Substitutions in a minibinder against a Bacteroides glycosyltransferase

The starting design was a 69-residue minibinder against a glycosyltransferase family 2 protein from Bacteroides thetaiotaomicron, possibly a single domain of it. All structures and effects described here are a structural model's predictions, plausible but unconfirmed by experiment.

Target sequence: MDILVSVIVPVYNVAPFLRKCIDYIIVQSFADFELLLIDDGSQDESANICDEYALKDDRIRVIHQVNAGVTAARRRGVEAARGNWLCFVDGDDMLPKNALWDLYNNSSAGVDIVIGSQFYMVDEQGKKNS

Starting binder: RILEVLGRRLRVKAIVLDGRLTEETEPGPVMVRRPEWLPRLTDAQLEELMRAIREVGREMFAEARRAAQ

Predicted complex (target, then binder):
Amino acid sequence: MDILVSVIVPVYNVAPFLRKCIDYIIVQSFADFELLLIDDGSQDESANICDEYALKDDRIRVIHQVNAGVTAARRRGVEAARGNWLCFVDGDDMLPKNALWDLYNNSSAGVDIVIGSQFYMVDEQGKKNS
Amino acid sequence: RILEVLGRRLRVKAIVLDGRLTEETEPGPVMVRRPEWLPRLTDAQLEELMRAIREVGREMFAEARRAAQ
Repeated sequence: MDILVSVIVPVYNVAPFLRKCIDYIIVQSFADFELLLIDDGSQDESANICDEYALKDDRIRVIHQVNAGVTAARRRGVEAARGNWLCFVDGDDMLPKNALWDLYNNSSAGVDIVIGSQFYMVDEQGKKNS
Repeated sequence: RILEVLGRRLRVKAIVLDGRLTEETEPGPVMVRRPEWLPRLTDAQLEELMRAIREVGREMFAEARRAAQ
């Protein structure tokens, strides 16, 4: 059975958040996806983190490009995507365990776009990161 | 809800992931059925689309907050 959802993550200088972002995607209850990490010319450890995860999970593909902005990175992901559905996720966000299932389950019956609420990372001071 | 953007009328649904709707709830992940026109957008048009999606999401979460009170 083919890939149903292409998860597209534009990545630019988000090393402090990126491992959790990817970890939360890997453990999603809905598993019929590919993960496209579009490294938009990161200067921190983001690019290395992307490559590390691609070695650990066959669903993960990494594309490295010269910095061109988040919109260009998203478009690169759209061009590379194999799924019937696209899911845009930012590299500093986390998905709750059932997020992909909930988004997919709500995407039928004539719906073009399903928007999910942002799940915040809370730092040591209890402040939200986005 | 109907989002009108780039000369198109798109049906949009907003859902609260992980069951918590607060004053600080913002749009996060976006799932889109892959339309044939999406890859043909210019960067400016794609940016306009993503901005419009975020804006309507904020409005829909605000509306949901009021309805829950």

The binder sat on the target mainly through two strands and a helix. Its second strand, around R11 to I15, formed backbone hydrogen bonds along target D112 to S117. Its third strand, G28 to R33, ran between that segment and the target strand carrying L86 and F88. The binder's helix lay against target T71, R74 and R75 and continued over I113 and I115. Each candidate was compared with the parent, meaning the best design up to that point.

1. P29W+M31D+V32I changed the third strand. P29 had rested on target L95, L103 and G116, M31 on V5, W85, C87, L103 and Y104, and V32 on F88 and I113. The combination was predicted to weaken binding greatly and was dropped. Binder D31 lost target V5 and Y104, W29 traded L103 for P96 and A99, and I32 lost I113. Burying a carboxylate among hydrophobic side chains was probably costly, though no substitution was tested alone.

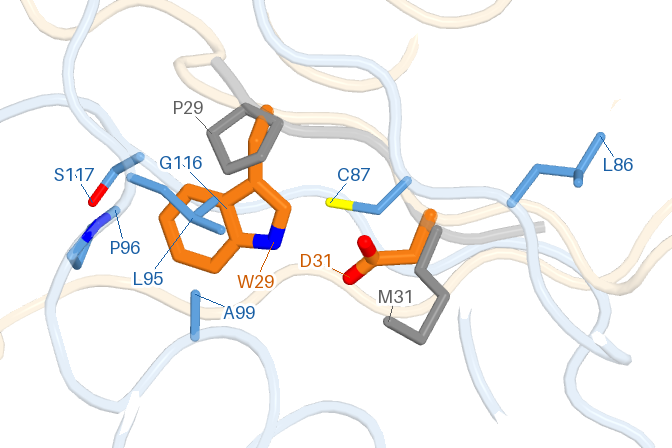
M31D and P29W near target C87, L95, P96 and A99, with old side chains gray, new ones orange and target residues blue. Dashes in these pictures mark polar contacts in a single prediction; some don't hold up in repeat predictions, and the text doesn't count them.

2. G28S added a side chain to a glycine whose backbone paired with target G116. Predicted binding weakened, so glycine stayed. The serine kept that pairing and added hydrogen bonds to target D93 and Q118, while binder L17 lost target P96. The position may have needed glycine's small size or backbone freedom more than extra bonds.

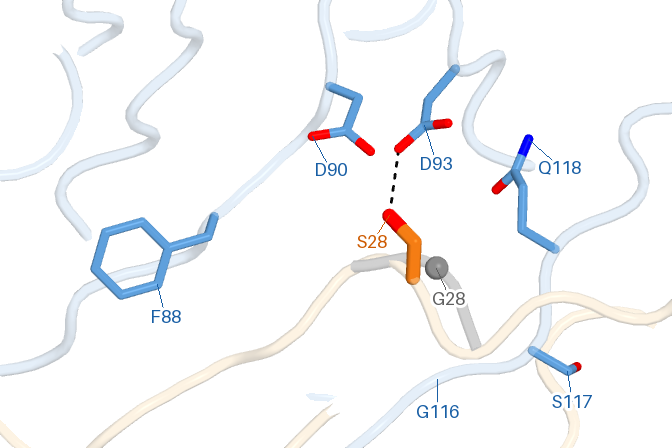
G28S beside target D93, G116 and Q118.

3. E24W+E47Y+G57W introduced three aromatic residues. E24 had formed a salt bridge with target K128, E47 had touched T71, and G57 had grazed I115. Binding was predicted to weaken sharply, and the parent stood. W24 now lay on target Y120, Y47 on T71 and W57 on I115, but binder V12 lost target I115 and binder F61 lost G116 and S117. Crowding by W57 and the missing salt bridge were both plausible causes.

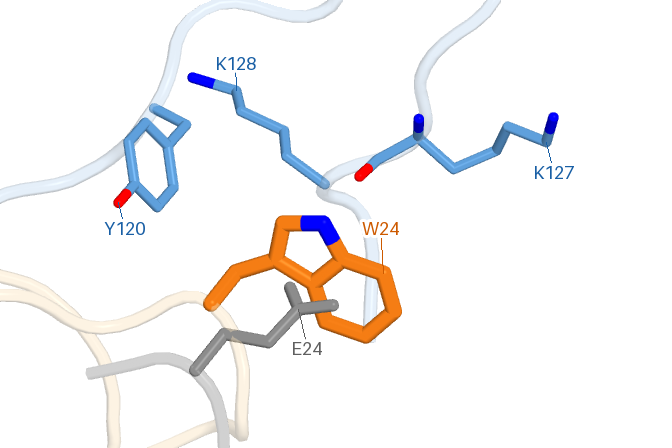
E24W with target Y120, K127 and K128.

4. V16T altered a loop residue that only brushed target S117. It left predicted binding essentially unchanged and was not kept. Threonine made the same marginal contact, so a similarly shaped side chain probably mattered little here.

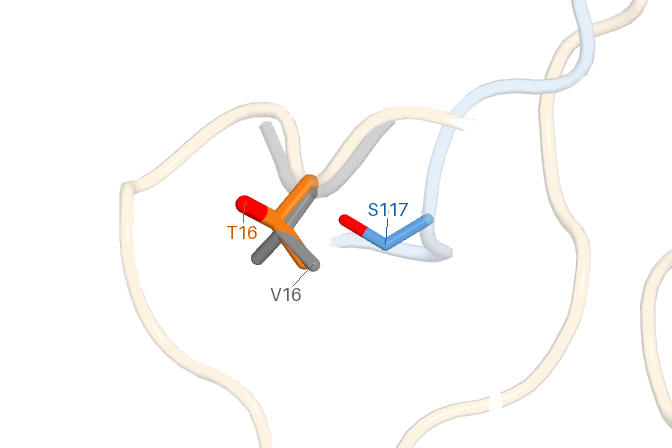
V16T next to target S117.

5. R34D reversed a charge just beyond the third strand. The arginine had touched target A81 and L86 and hydrogen-bonded to the backbone of A81, G83 and N84. This substitution was predicted to strengthen binding, and the candidate became the parent. D34 kept only the backbone bond to target N84, but binder R33 gained contact with target D112, and binder P35 with N84 and W85. Removing the long, positive side chain may have let the loop settle more comfortably.

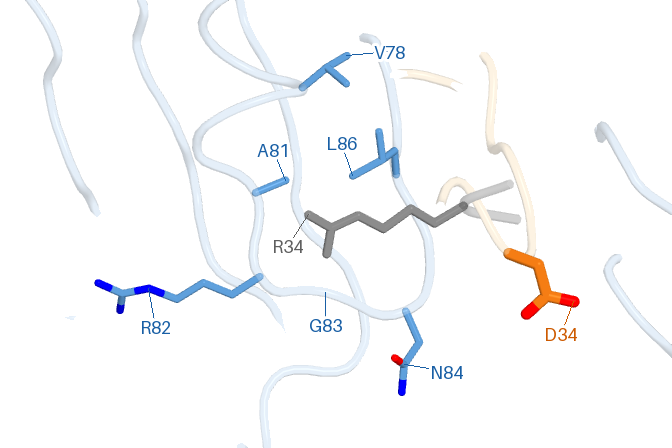
R34D among target A81, G83, N84 and L86.

6. In L17S+E24L+G28L, the replaced L17 had contacted target P96, A99, G116 and S117, E24 had skimmed Y120, and G28 had paired with G116. A large predicted weakening ruled the candidate out. S17 touched only target Q118, L24 made no lasting contact, and L28 met I115 but lost the backbone pairing. Stripping away a hydrophobic contact and disturbing the strand probably both hurt, the latter in keeping with G28S.

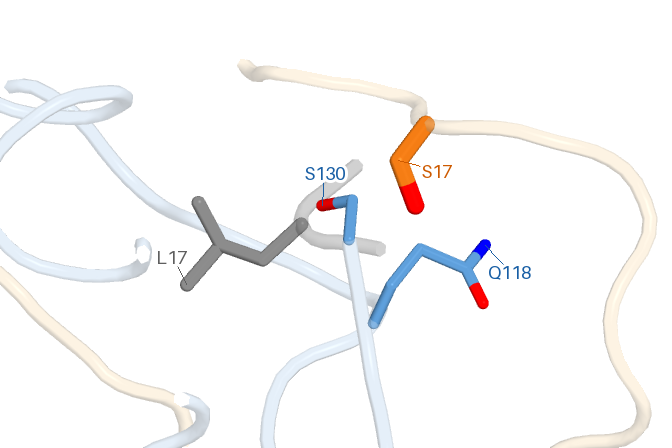
L17S near target Q118 and S130, with the old binder overlaid on the new pose.

7. D34N removed the charge from a residue held only by its backbone bond to target N84. Predicted binding stayed level, and the parent retained D34. Asparagine added a hydrogen bond to the backbone of target G83 and touched N84 and L86, while binder P35 lost its contacts. The changes may have offset each other, and a negative charge appeared unnecessary here.

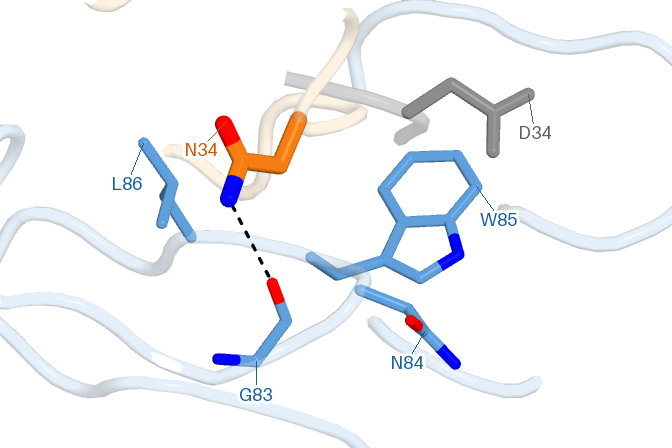
D34N with target G83, N84, W85 and L86.

8. P35S replaced a loop proline lying against target N84, W85 and L86. No appreciable change in binding was predicted, and proline remained. Serine had no steady contact with the target, while binder R33 gained a salt bridge to target D112. The proline's contacts seemed dispensable or easily compensated.

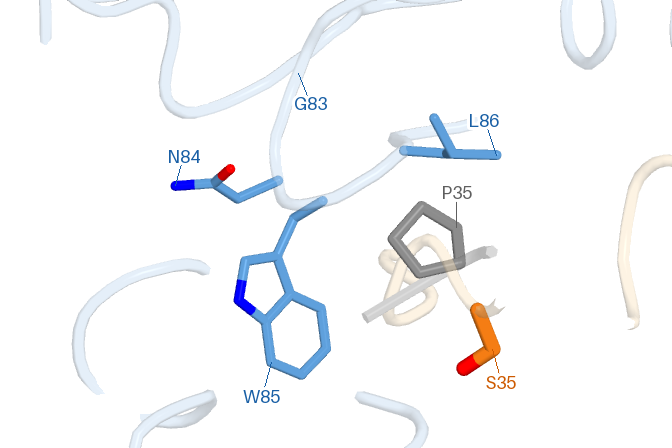
P35S near target N84, W85 and L86.

9. L46Y enlarged a helix residue seated on target T71, R74 and R75. It was predicted to weaken binding and was set aside. Tyrosine kept target T71 and R74 but lost R75, suggesting that the rigid ring fitted this helical surface less well than leucine.

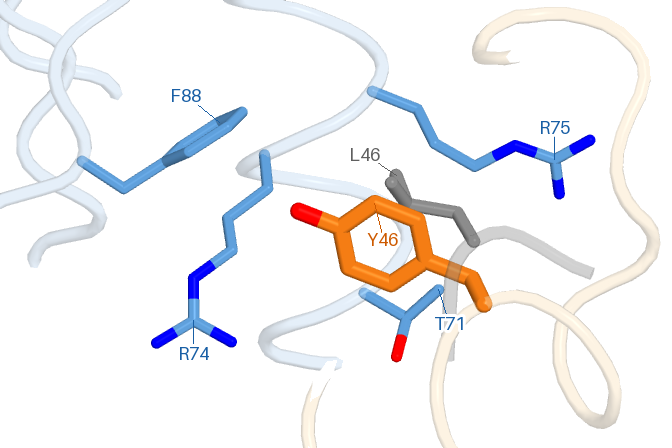
L46Y against target T71, R74 and R75.

10. E4R+D34N+V56L involved E4, which had no steady target contact, D34, bonded to the backbone of target N84, and V56, which grazed I115. Modelled binding was about the same, so the parent was unchanged. N34 again reached target G83, N84 and L86, while R4 and L56 made no lasting contact. The result resembled that of D34N alone.

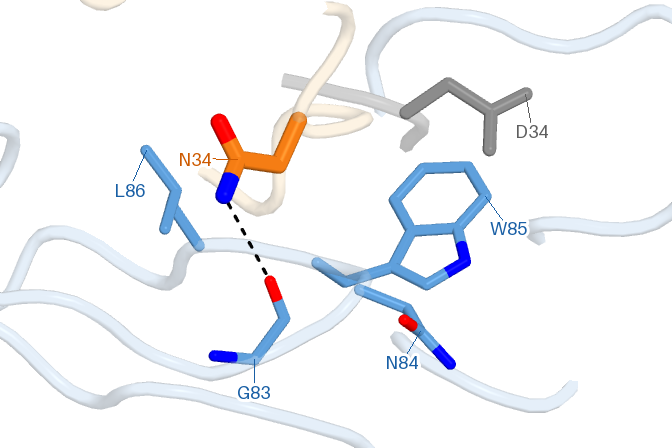
D34N beside target G83, N84 and L86.

11. R11W+P29L+V32I changed both interface strands. R11 had touched target G110 and paired with D112 and I113, P29 had rested on L95, L103 and G116, and V32 had paired with L86. The prediction was weaker binding, and the candidate was discarded. The backbone bonds survived, with W11 touching target V111, L29 reaching F119 and I32 meeting I113, but binder L17 lost target P96. Losing proline's compact ring was one possible cause, though it was not isolated.

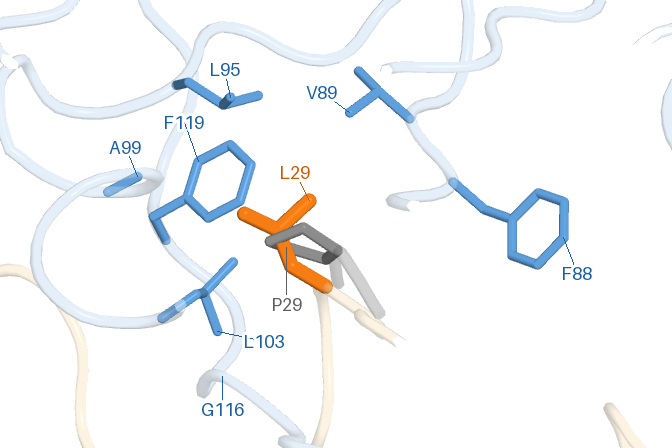
P29L among target L95, L103, G116 and F119.

12. E26K reversed the charge of a loop residue whose backbone bonded to target Q118. Binding was predicted to weaken, so glutamate was retained. Lysine kept the same bond, and the local contacts did not explain the result. A longer-range electrostatic penalty was possible.

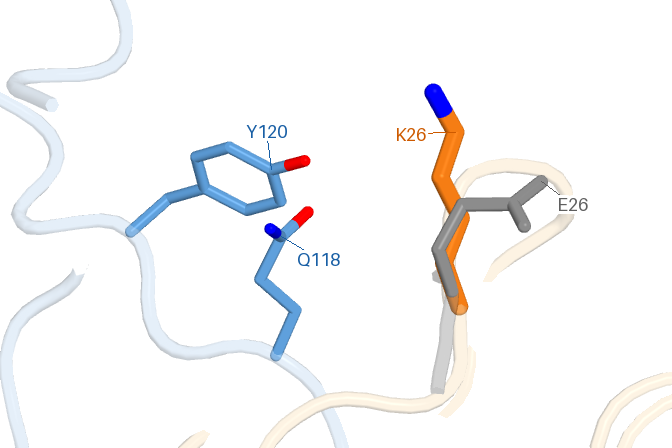
E26K near target Q118 and Y120.

13. V12F+K13R+P39A replaced V12, which lay on target I113 and I115, K13, hydrogen-bonded to N106, and P39, which contacted R75 and V78. Together they had little predicted effect on binding, and none was carried forward. F12 kept valine's partners, R13 bonded to the backbone of target N106 and touched V111, and A39 made only glancing contact. These positions seemed tolerant, although opposing effects could have cancelled.

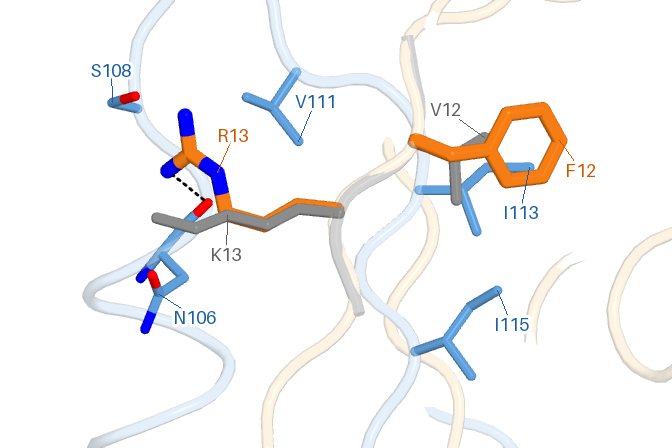
K13R and V12F with target N106, V111, I113 and I115.

14. R1M+E4R+D34N changed two first-strand residues without steady target contacts, along with D34 and its backbone link to target N84. The set was predicted to strengthen binding and became the parent. N34 bonded to target G83 and touched N84 and L86, binder R33 formed a salt bridge with target D112, and M1 and R4 stayed out of the interface. Candidate 10 had gained the same contacts without benefit, so they did not explain the improvement.

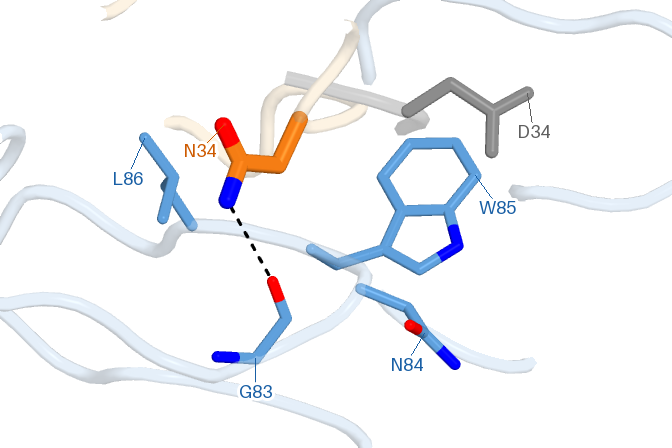
D34N alongside target G83, N84, W85 and L86.

15. P29Y+R33V+D43F replaced the proline on target L95, L103 and G116 and two residues in salt bridges, R33 with target D112 and D43 with target R75. Predicted binding weakened, and the parent stood. Y29 spread across target V89, D93, L95, P96, S117 and Q118 and bonded to the backbone of M94, but left L103. V33 stayed on target W85 and D112, and F43 lay on T71 and A72. The added contacts probably failed to make up for losing the proline, the salt bridges or both.

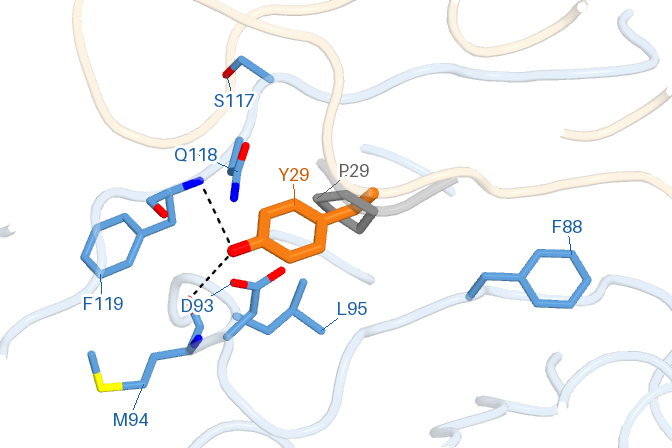
P29Y among target D93, M94, L95, S117 and Q118.

16. L10Q+D18E+V32I altered L10, which touched target D112 and I113, D18, which touched F119, and V32, which touched F88 and I113. Binding was predicted to remain much the same, and the candidate was not adopted. Q10 kept leucine's partners, E18 moved to target P96, and I32 added L86. This suggested that V32I was not the main liability in candidates 1 and 11.

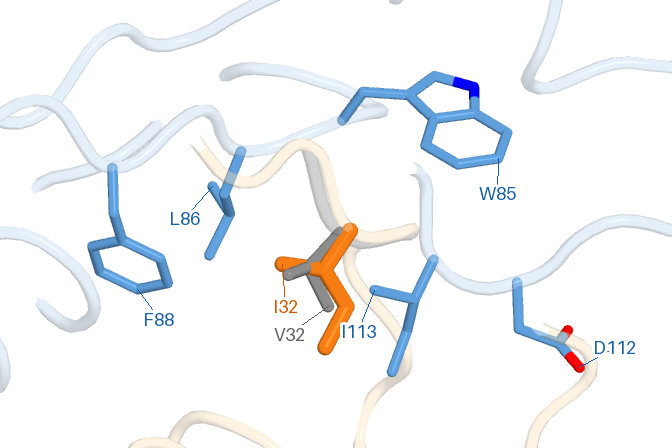
V32I with target L86, F88 and I113.

The best design overall was candidate 14, which differed from the start by R1M+E4R+R34N. It was predicted to bind more strongly than the starting design, and its interface was modelled with confidence.

Final binder: MILRVLGRRLRVKAIVLDGRLTEETEPGPVMVRNPEWLPRLTDAQLEELMRAIREVGREMFAEARRAAQ

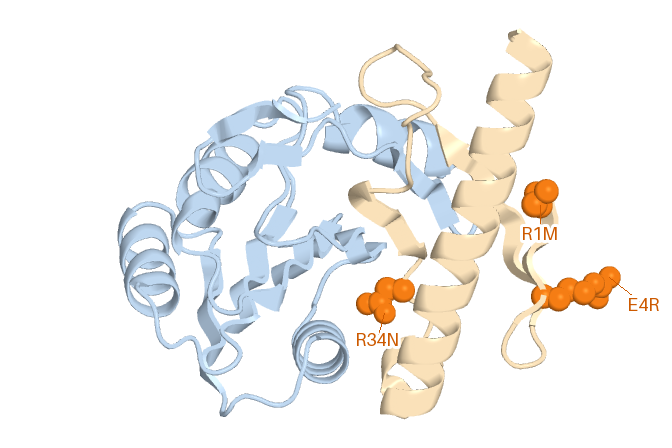
The final complex, with the target pale blue, the binder pale orange and the side chains changed by R1M+E4R+R34N as orange spheres.

For this target, the predictions favored a binder whose strands paired with target D112 to S117 and with L86 and F88. Hydrophobic side chains accompanied that pairing: binder V12 and I53 on target I113 and I115, binder I15 on L103 and V114, binder L17 near A99, and binder M31 among V5, W85, L103 and Y104. Single substitutions favored binder glycine over serine at 28, glutamate over lysine at 26, leucine over tyrosine at 46, and a short polar residue, aspartate or asparagine, over arginine at 34.

Less certainly, because the substitutions came in groups, the predictions favored keeping binder P29 and the salt bridges from binder R33 and D43 to target D112 and R75. On the same footing, they argued against a charge at binder position 31, a small polar residue at 17, and bulk at 28, 29 or 57. Extra contacts alone were a poor guide to predicted binding.